# Designing a minibinder against a DUF1292 protein

The binder covers a largely helical surface of a DUF1292 domain-containing protein from Eubacteriales, where nonpolar side chains lie among acidic ones. All complexes here are computer models, so every binding outcome is a prediction rather than a measurement.

Target sequence: MLEIKTSSGFEIEINEQVLDNMELIDALSELEDNEFAISKVTLLVLGKEGKKRLYDHLRREDGTVPVQKVADEIGEIFTSQTGEAGKN

Starting binder, 76 residues: NEAAAEAASNTLAGRALMIAAMGWFQIALLLGSISFTELVIKMAERKIKEGKLSKKQRKLFKKGVKELKALLKELQ

Co-folded model of the target and the binder:
């Protein structure tokens, strides 16, 4: 299990076996020329409940979920530079 | 110019590029496959050579390549 905490404070445990999934490889390949595939990547990595938790974490007072903030969180989940601990 | 690359990196498309690349790096690190890791390194080095990455994006790509090359050394 990977324990992840993003700079916004979102926390989730991810089974690393979700990465060994041909459907995720398909979605990442699609993402290179279709940025809307980020929705598929989010579901495949976080699962249905994890995606709901992420959206609720980012949700504005008017009920909308900011598209670019979701992308930023997914980017942090995939990168080794999440948080400030490893800089310098 | 670097300003144009930075502006592109701040679009949804620029974020999608980074998510895909970081995803490839994480999958390679998990699988520990020589052939898959070599494929990801080749793709990443091609993106660096194309010259369209922002300075921040290029640093992340180079860091990922360095990690994968270290993995290859351990596997061989």
């Amino acid at each position: 299990m990977l324990e992840i905490k993003t700079s916004s404070g979102f926390e989730i445990e991810i089974n690393e076996q979700v990465l060994d999934n041909m459907e995720l490889i398909d979605a990442l390949s699609e993402l290179e020329d279709n940025e809307f595939a980020i929705s598929k990547v989010t579901l495949l990595v976080l699962g249905k409940e994890g995606k709901k938790r992420l959206y609720d974490h980012l949700r504005r007072e008017d009920g909308t979920v900011p598209v670019q903030k979701v992308a930023d969180e997914i980017g942090e989940i995939f990168t080794s530079q999440t948080g400030e601990a490893g800089k310098n | 110019n670097e300003a144009a690359a930075e502006a592109a990196s701040n679009t949804l498309a620029g974020r999608a590029l980074m998510i895909a690349a970081m995803g490839w790096f994480q999958i390679a690190l998990l699988l520990g496959s020589i052939s898959f890791t070599e494929l990801v390194i080749k793709m990443a080095e091609r993106k660096i050579k194309e010259g369209k990455l922002s300075k921040k994006q290029r640093k992340l790509f180079k860091k990922g390549v360095k990690e994968l090359k270290a993995l290859l050394k351990e596997l061989q």

The binder's second helix supplies the starting interface. Each trial mutates the best design so far and is compared with it.

## Trial 1: Leu29Tyr

Q: How does the Leu29Tyr variant stack up against the starting design on predicted binding?

A: Behind it. Neither side chain at this second-helix position makes steady contact with the target, so the contacts do not explain the drop.

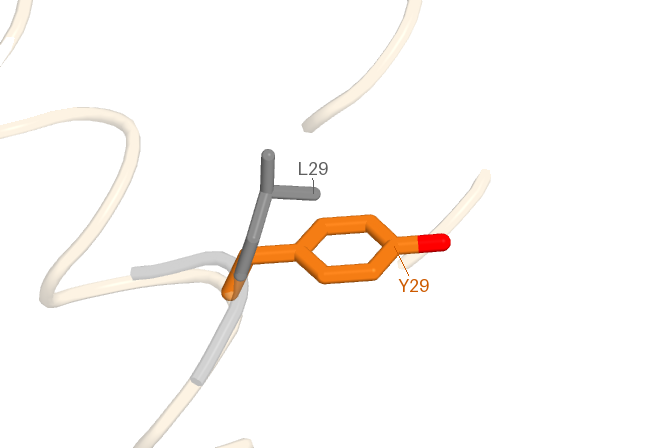
Leu29Tyr, with no target residue close enough to draw; close-ups show old side chains gray, new ones orange and target residues blue. These views use one predicted model apiece and draw its polar contacts as dashes; a bond that most other predictions lack is treated as absent in the text.

## Trial 2: Asn10Gln, Leu12Ile, Ala16Lys

Q: Hypothetically, would Asn10Gln, Leu12Ile and Ala16Lys make predicted binding worse or better?

A: Much worse, with no reliable pose. Beforehand, first-helix Asn10 grazes target Gln68, Leu12 rests against target Glu35, Phe36 and Val67, and Ala16 against target Leu31 and Glu35. Lysine may crowd alanine's small space, but no mutation is tested alone.

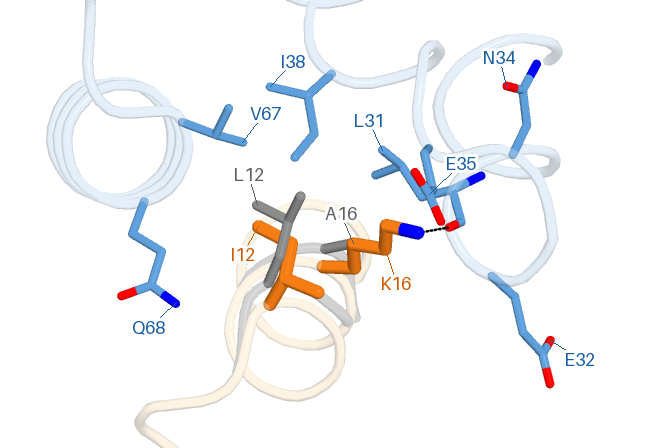
Leu12Ile and Ala16Lys, with target Leu31, Glu35 and Val67.

## Trial 3: Arg15Gln, Ile27Phe, Leu31Lys

Q: Should I expect Arg15Gln, Ile27Phe and Leu31Lys to leave binding intact, or change it?

A: The prediction changes sharply for the worse, and the binder's placement becomes uncertain. Arg15 normally forms a salt bridge with target Asp72 and a hydrogen bond with target Gln68; neutral glutamine cannot keep the charge pairing. Replacing Ile27 and Leu31, which touch target Leu19 and Asp20 respectively, may also contribute.

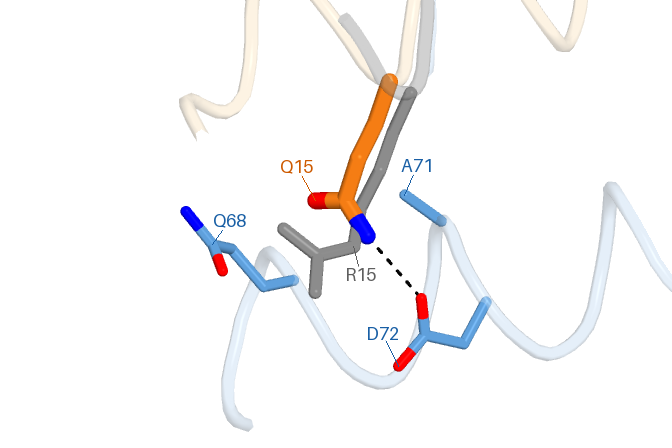
Arg15Gln, with target Gln68, Ala71 and Asp72.

## Trial 4: Trp24Arg, Leu29Tyr, Leu30Lys

Q: In predicted binding, is the variant with Trp24Arg, Leu29Tyr and Leu30Lys an improvement or a regression?

A: An improvement, and all three carry forward. Trp24 lies against target Ile25, Leu28 and Ser29 and hydrogen-bonds to target Glu32; arginine instead makes a salt bridge with Glu32 and a hydrogen bond with Ser29. Tyr29 now reaches target Gly83, while Lys30 keeps leucine's contact with target Leu19 but not Glu16 or Asp20. Elsewhere, binder Gln26 gains target Leu19 and binder Phe36 gains target Ile25. Added positive charge plausibly suits this acidic surface, though the credit cannot be divided.

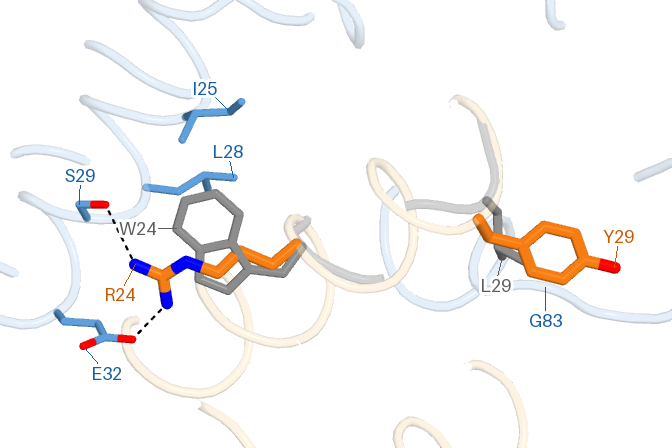
Trp24Arg and Leu29Tyr, with target Ser29, Glu32 and Gly83.

## Trial 5: Ile27Phe, Glu67Ile

Q: Where do Ile27Phe and Glu67Ile place the binder against the best design so far on predicted binding?

A: Far behind, without a dependable pose. Ile27 nestles against target Leu19 and Leu24, whereas fourth-helix Glu67 only skims target Thr82, Gly83 and Glu84. An aromatic ring that fits poorly at position 27 is the likelier cause, though it is not isolated.

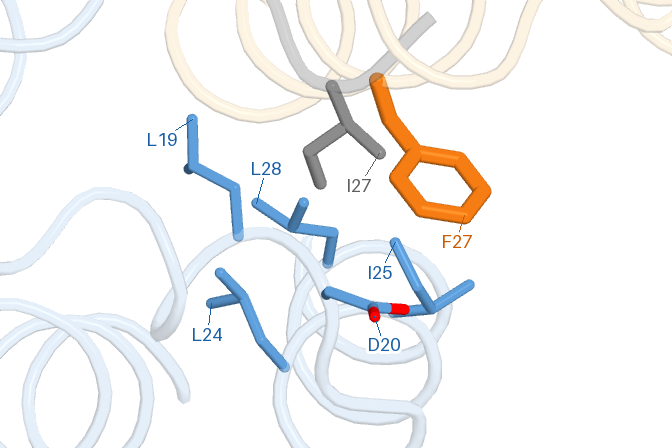
Ile27Phe, with target Leu19, Leu24 and Ile25.

## Trial 6: Ala20Thr

Q: Would Ala20Thr make this binder worse or better at binding the modelled target?

A: Better, and it is kept. On the second helix, Ala20 only brushes target Leu28, Leu31 and Glu32, while threonine settles against Leu28 and Glu32. The slightly larger side chain probably fills spare room.

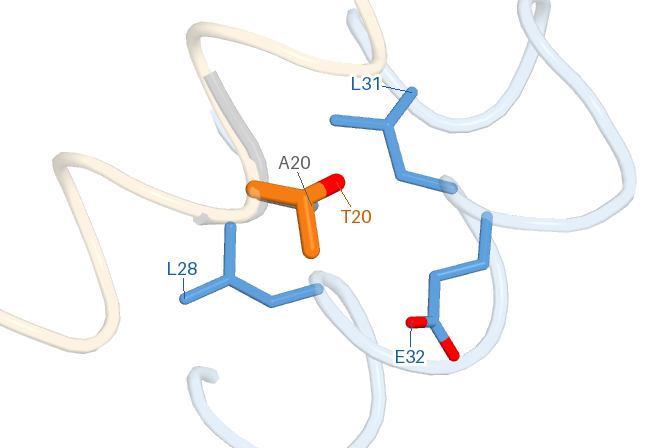
Ala20Thr, with target Leu28, Leu31 and Glu32.

## Trial 7: Arg15Gly, Ile27Leu, Leu31Phe

Q: Should I expect binding to stay intact with Arg15Gly, Ile27Leu and Leu31Phe, or to change?

A: Expect a large change for the worse, with no credible complex. Glycine removes the side chain that pairs with target Asp72 and tends to destabilize helices. The other mutations reshape residues touching target Leu19, Leu24, Ile25 and Asp20, so the blame may be shared.

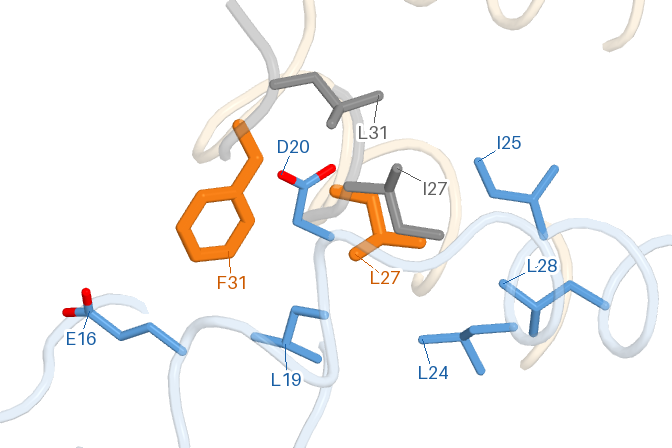
Ile27Leu and Leu31Phe, with target Leu19, Asp20, Leu24 and Ile25.

## Trial 8: Arg24Leu

Q: Is Arg24Leu a predicted improvement or regression in binding?

A: A large regression. The salt bridge to target Glu32 and hydrogen bond to target Ser29 disappear, and leucine merely grazes target Leu28. Since tryptophan also hydrogen-bonds to Glu32, this site appears to favor a long side chain with a donor group.

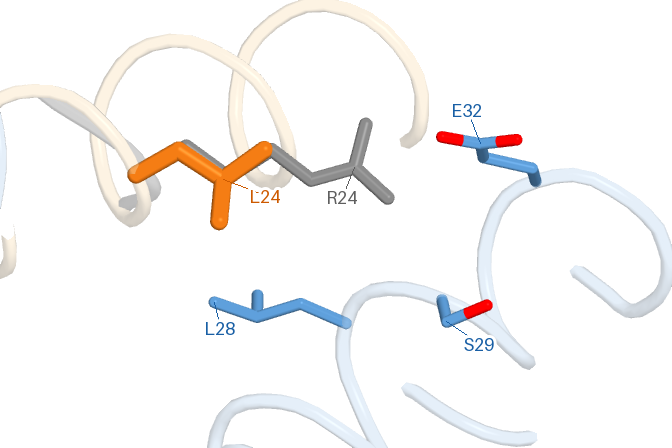
Arg24Leu, with target Leu28, Ser29 and Glu32.

## Trial 9: Lys63Asn

Q: How does Lys63Asn compare with the best design so far on predicted binding?

A: Roughly level, and it is not adopted. Neither residue at this fourth-helix position holds a steady contact with the target, which fits the lack of effect.

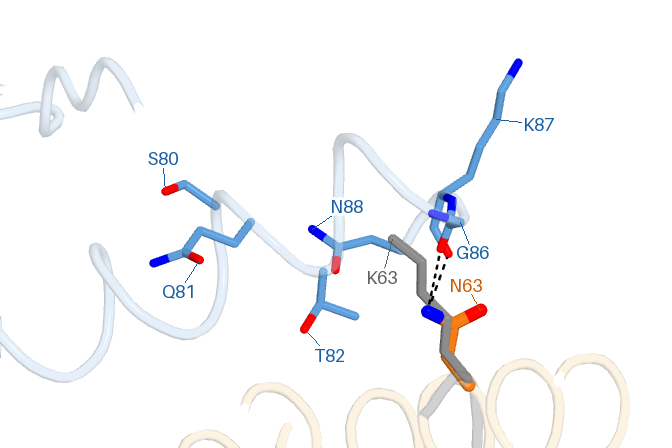
Lys63Asn, with target Gln81, Thr82 and Lys87.

## Trial 10: Gly32Lys, Glu67Gly

Q: Hypothetically, would Gly32Lys and Glu67Gly make computed binding worse or better?

A: Better, and both carry forward. Loop position 32 has no lasting target contact before or after, and position 67 goes from none to a faint touch on target Lys87. These contacts explain little. Both mutations make the binder's net charge more positive, which may suit an acidic partner.

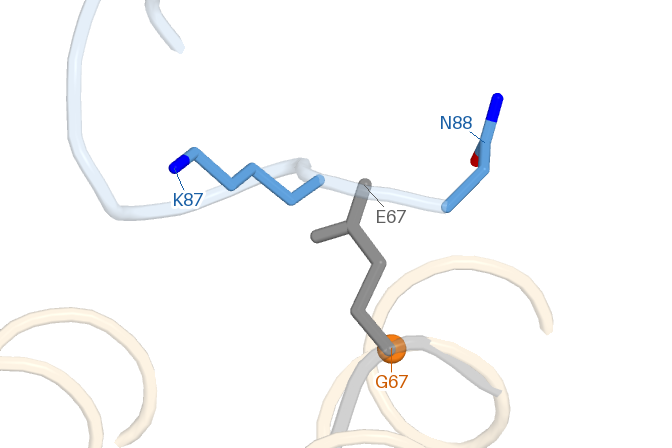
Glu67Gly, with target Lys87 and Asn88.

## Trial 11: Gln26Tyr, Lys30Ser, Lys63Ser

Q: Should I expect Gln26Tyr, Lys30Ser and Lys63Ser to preserve binding, or change it?

A: Predicted binding changes greatly for the worse. Tyrosine keeps glutamine's contacts with target Leu19 and Phe78 and adds Leu2 and Gln81, but loses the hydrogen bond to Phe78's backbone. Lys30 by now touches target Glu16, Leu19 and Asp20; serine retains only Leu19. Position 63 still makes no steady contact.

Elsewhere, binder Lys47 gains a salt bridge to target Glu32, but binder Ile19 loses target Ile74 and binder Ile27 loses target Ile25. The new contacts apparently cannot offset the losses.

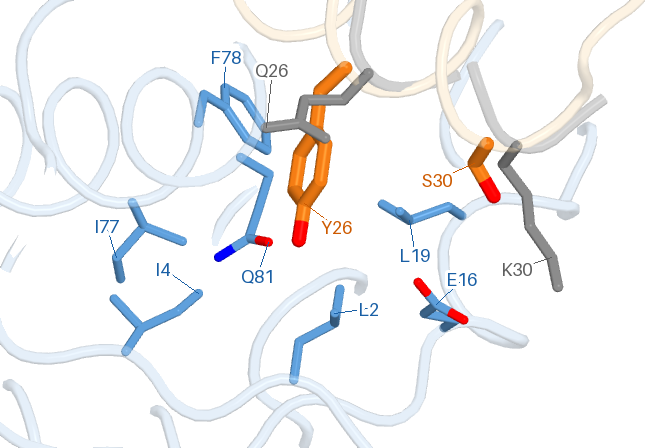
Gln26Tyr and Lys30Ser, with target Leu2, Glu16, Leu19 and Phe78.

## Trial 12: Phe36Ile

Q: In modelled binding, is Phe36Ile an improvement or a regression?

A: Neither; it performs on par, and Phe36 stays. This third-helix position loses its contact with target Ile25. Binder Ile27 also loses target Leu19, and binder Thr20 loses a hydrogen bond it has by now formed with target Leu28's backbone. These losses seem tolerable, though the contacts do not show why.

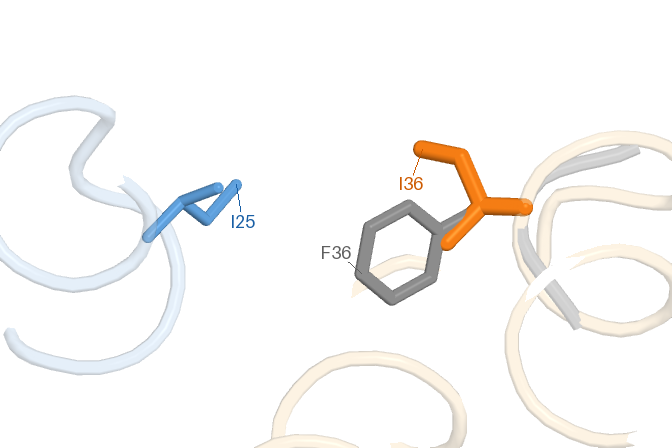
Phe36Ile, with target Ile25.

## Trial 13: Lys47Arg, Lys63Ile, Gly67Ala

Q: How does the variant with Lys47Arg, Lys63Ile and Gly67Ala stack up against the best design so far?

A: Behind it in predicted binding. On the third helix, Arg47 turns a slight touch on target Glu32 into a salt bridge. Ile63 newly brushes target Thr82, and Ala67 loses the faint contact with target Lys87. The decline is not explained by these contacts, and an extra salt bridge guarantees nothing.

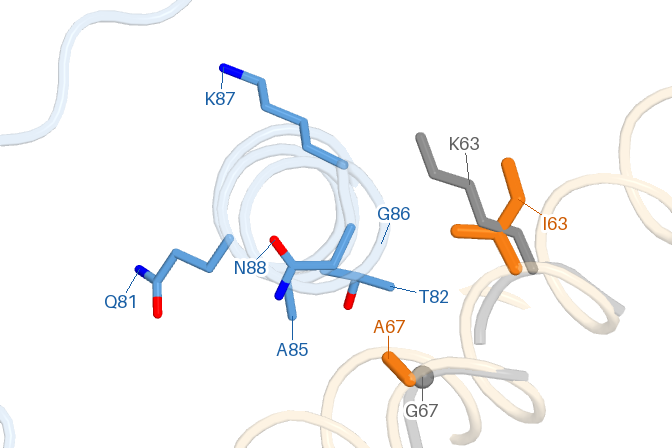
Lys63Ile and Gly67Ala, with target Thr82 and Lys87.

## Trial 14: Arg15Gln, Gln26Met, Tyr29Phe

Q: Would Arg15Gln, Gln26Met and Tyr29Phe make predicted binding worse or better?

A: Far worse, with no trustworthy pose. The mutations remove the charge that pairs with target Asp72, the amide that bonds to target Phe78's backbone, and the hydroxyl of a tyrosine now lying against target Ala85. Either of the first two losses could plausibly suffice.

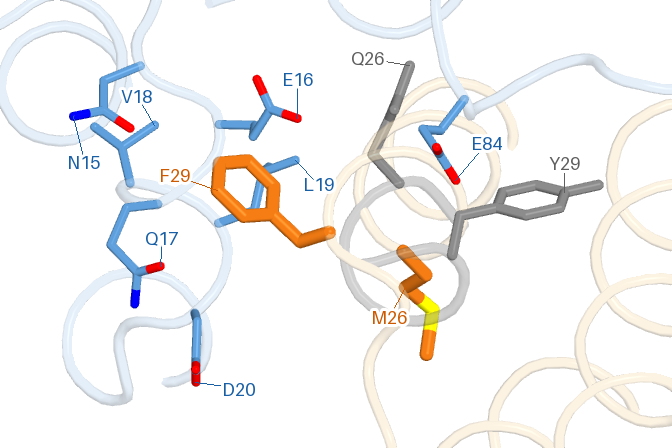
Tyr29Phe and Gln26Met laid onto the earlier design's pose, with target Glu16, Leu19 and Glu84.

## Trial 15: Ala16Lys, Tyr29Leu, Lys63Val

Q: Should I expect Ala16Lys, Tyr29Leu and Lys63Val to leave binding intact, or alter it?

A: Expect it to be much worse, as the model finds no settled placement. Beforehand, Ala16 sits against target Leu31 and Glu35, Tyr29 touches target Ala85, and Lys63 has no steady partner. Both variants containing Lys16 lose their pose, which suggests crowding without proving it.

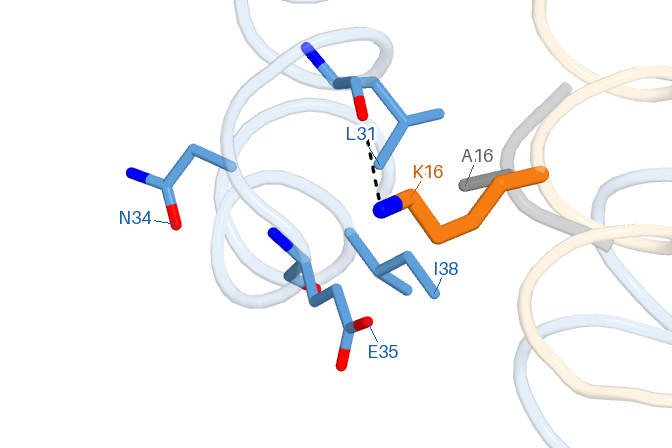
Ala16Lys, with target Leu31, Glu35 and Ile38.

## Trial 16: Gln26Met

Q: For predicted binding, is Gln26Met an improvement or a regression?

A: A large regression, leaving the pose unreliable. Gln26 rests against target Leu19 and Phe78 and hydrogen-bonds to Phe78's backbone. Methionine is similar in size but cannot donate that bond. The tyrosine variant also lacks it, so the bond probably matters.

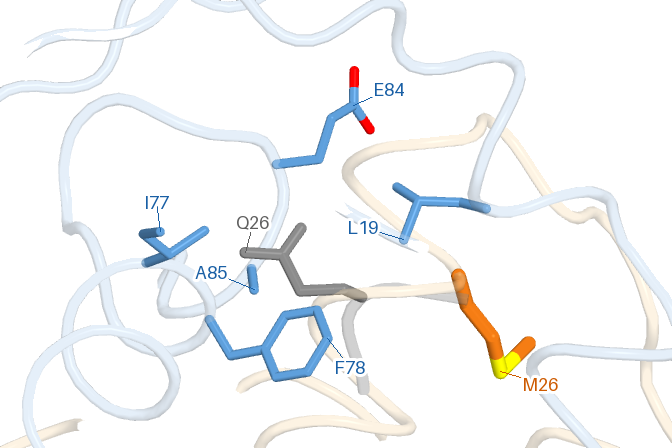
Gln26Met laid onto the earlier design's pose, with target Leu19 and Phe78.

## Trial 17: Asn10Thr, Met22Leu

Q: Where do Asn10Thr and Met22Leu leave predicted binding, relative to the best design so far?

A: Far behind, with no convincing complex. Asn10 only skims target Gln68, but second-helix Met22 lies against target Phe78 and Thr79. Branched leucine may fit less well than flexible methionine, although the mutations are not separated.

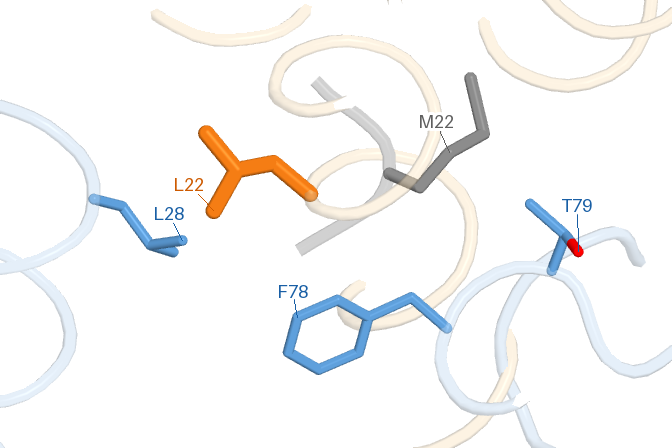
Met22Leu laid onto the earlier design's pose, with target Leu28, Phe78 and Thr79.

## Trial 18: Gly23Glu, Leu31Arg

Q: Hypothetically, would Gly23Glu and Leu31Arg make modelled binding worse or better?

A: Much worse, and the binder's position becomes uncertain. Gly23 sits close to target Leu28 and Phe78, where glutamate would probably force bulk and charge into a tight, nonpolar space. Arginine might seem a good partner for target Asp20, which binder Leu31 touches, but any benefit is not evident in this pair.

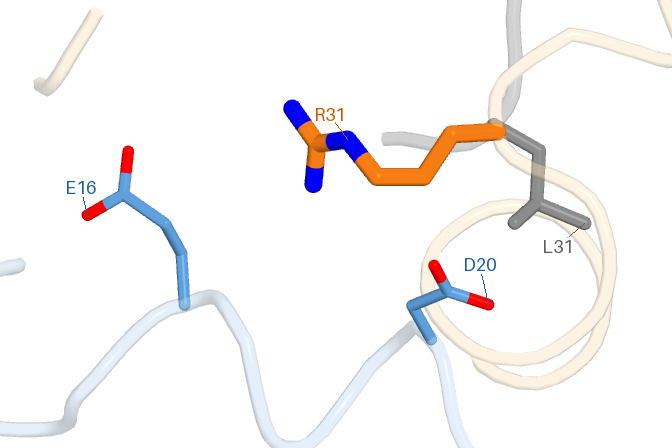
Leu31Arg laid onto the earlier design's pose, with target Glu16 and Asp20.

## Trial 19: Asn10Lys, Thr20Ala, Arg24Leu

Q: Should I expect Asn10Lys, Thr20Ala and Arg24Leu to leave binding intact, or change it?

A: The prediction changes heavily for the worse. Lys10 grazes target Gln68 just as asparagine does. Ala20 touches target Leu31 but gives up threonine's packing and backbone hydrogen bond with target Leu28. Leu24 rests on Leu28 but loses the bonds to target Ser29 and Glu32. This agrees with the single mutations favoring Thr20 and Arg24.

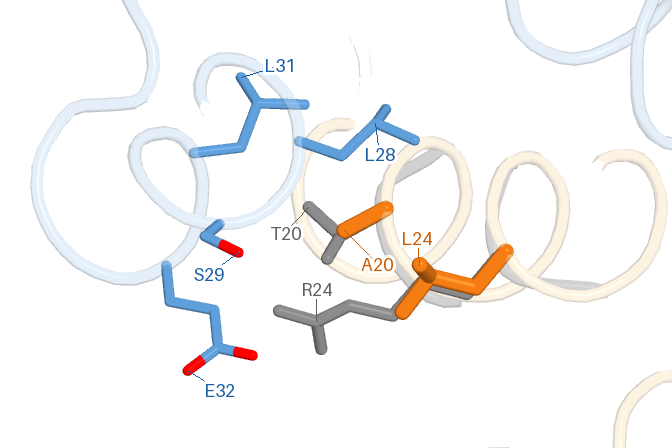
Thr20Ala and Arg24Leu, with target Leu28, Ser29, Leu31 and Glu32.

## What this target wants from a binder

The best design overall comes from trial 10 and carries Ala20Thr, Trp24Arg, Leu29Tyr, Leu30Lys, Gly32Lys and Glu67Gly. Its predicted binding is far better than the starting design's, and its interface is modelled with confidence.

Final binder: NEAAAEAASNTLAGRALMITAMGRFQIAYKLKSISFTELVIKMAERKIKEGKLSKKQRKLFKKGVKGLKALLKELQ

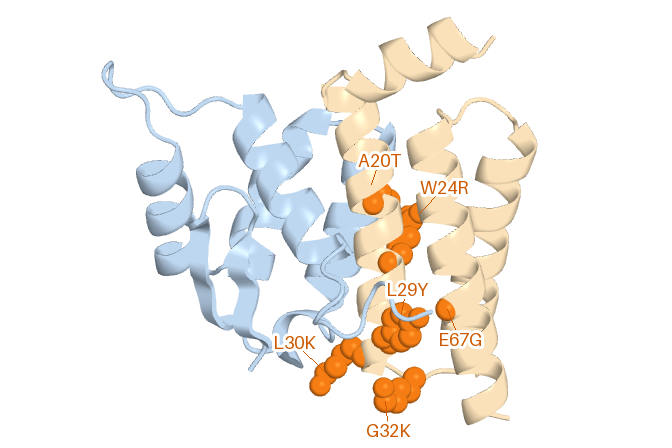
The final complex, with the target pale blue, the binder pale orange and side chains that differ from the start as orange spheres.

The predictions favor a second helix with a closely fitted nonpolar face. Binder Leu12 meets target Val67, Ile19 meets target Leu31, Ile38, Ala71, Ile74 and Phe78, Met22 meets target Phe78, and Ile27 meets target Leu19, Leu24 and Ile25. Ile19 is never mutated, so its importance rests on contacts alone.

Around this face, they favor well-placed polar groups: binder Arg24 for target Ser29 and Glu32, Gln26 for target Phe78's backbone, and Thr20 against target Leu28. Single mutations support these three choices. Binder Arg15, paired with target Asp72, and Lys30, beside target Glu16 and Asp20, have support only from combined mutations. Binder Phe36 and Lys63 each tolerate a substitution.

The predictions argue against nonpolar replacements at binder positions 24 and 26. Less certainly, they disfavor large charged residues at 16 and 23, removal of the charge at 15, and replacement of Met22, Ile27 or Leu31.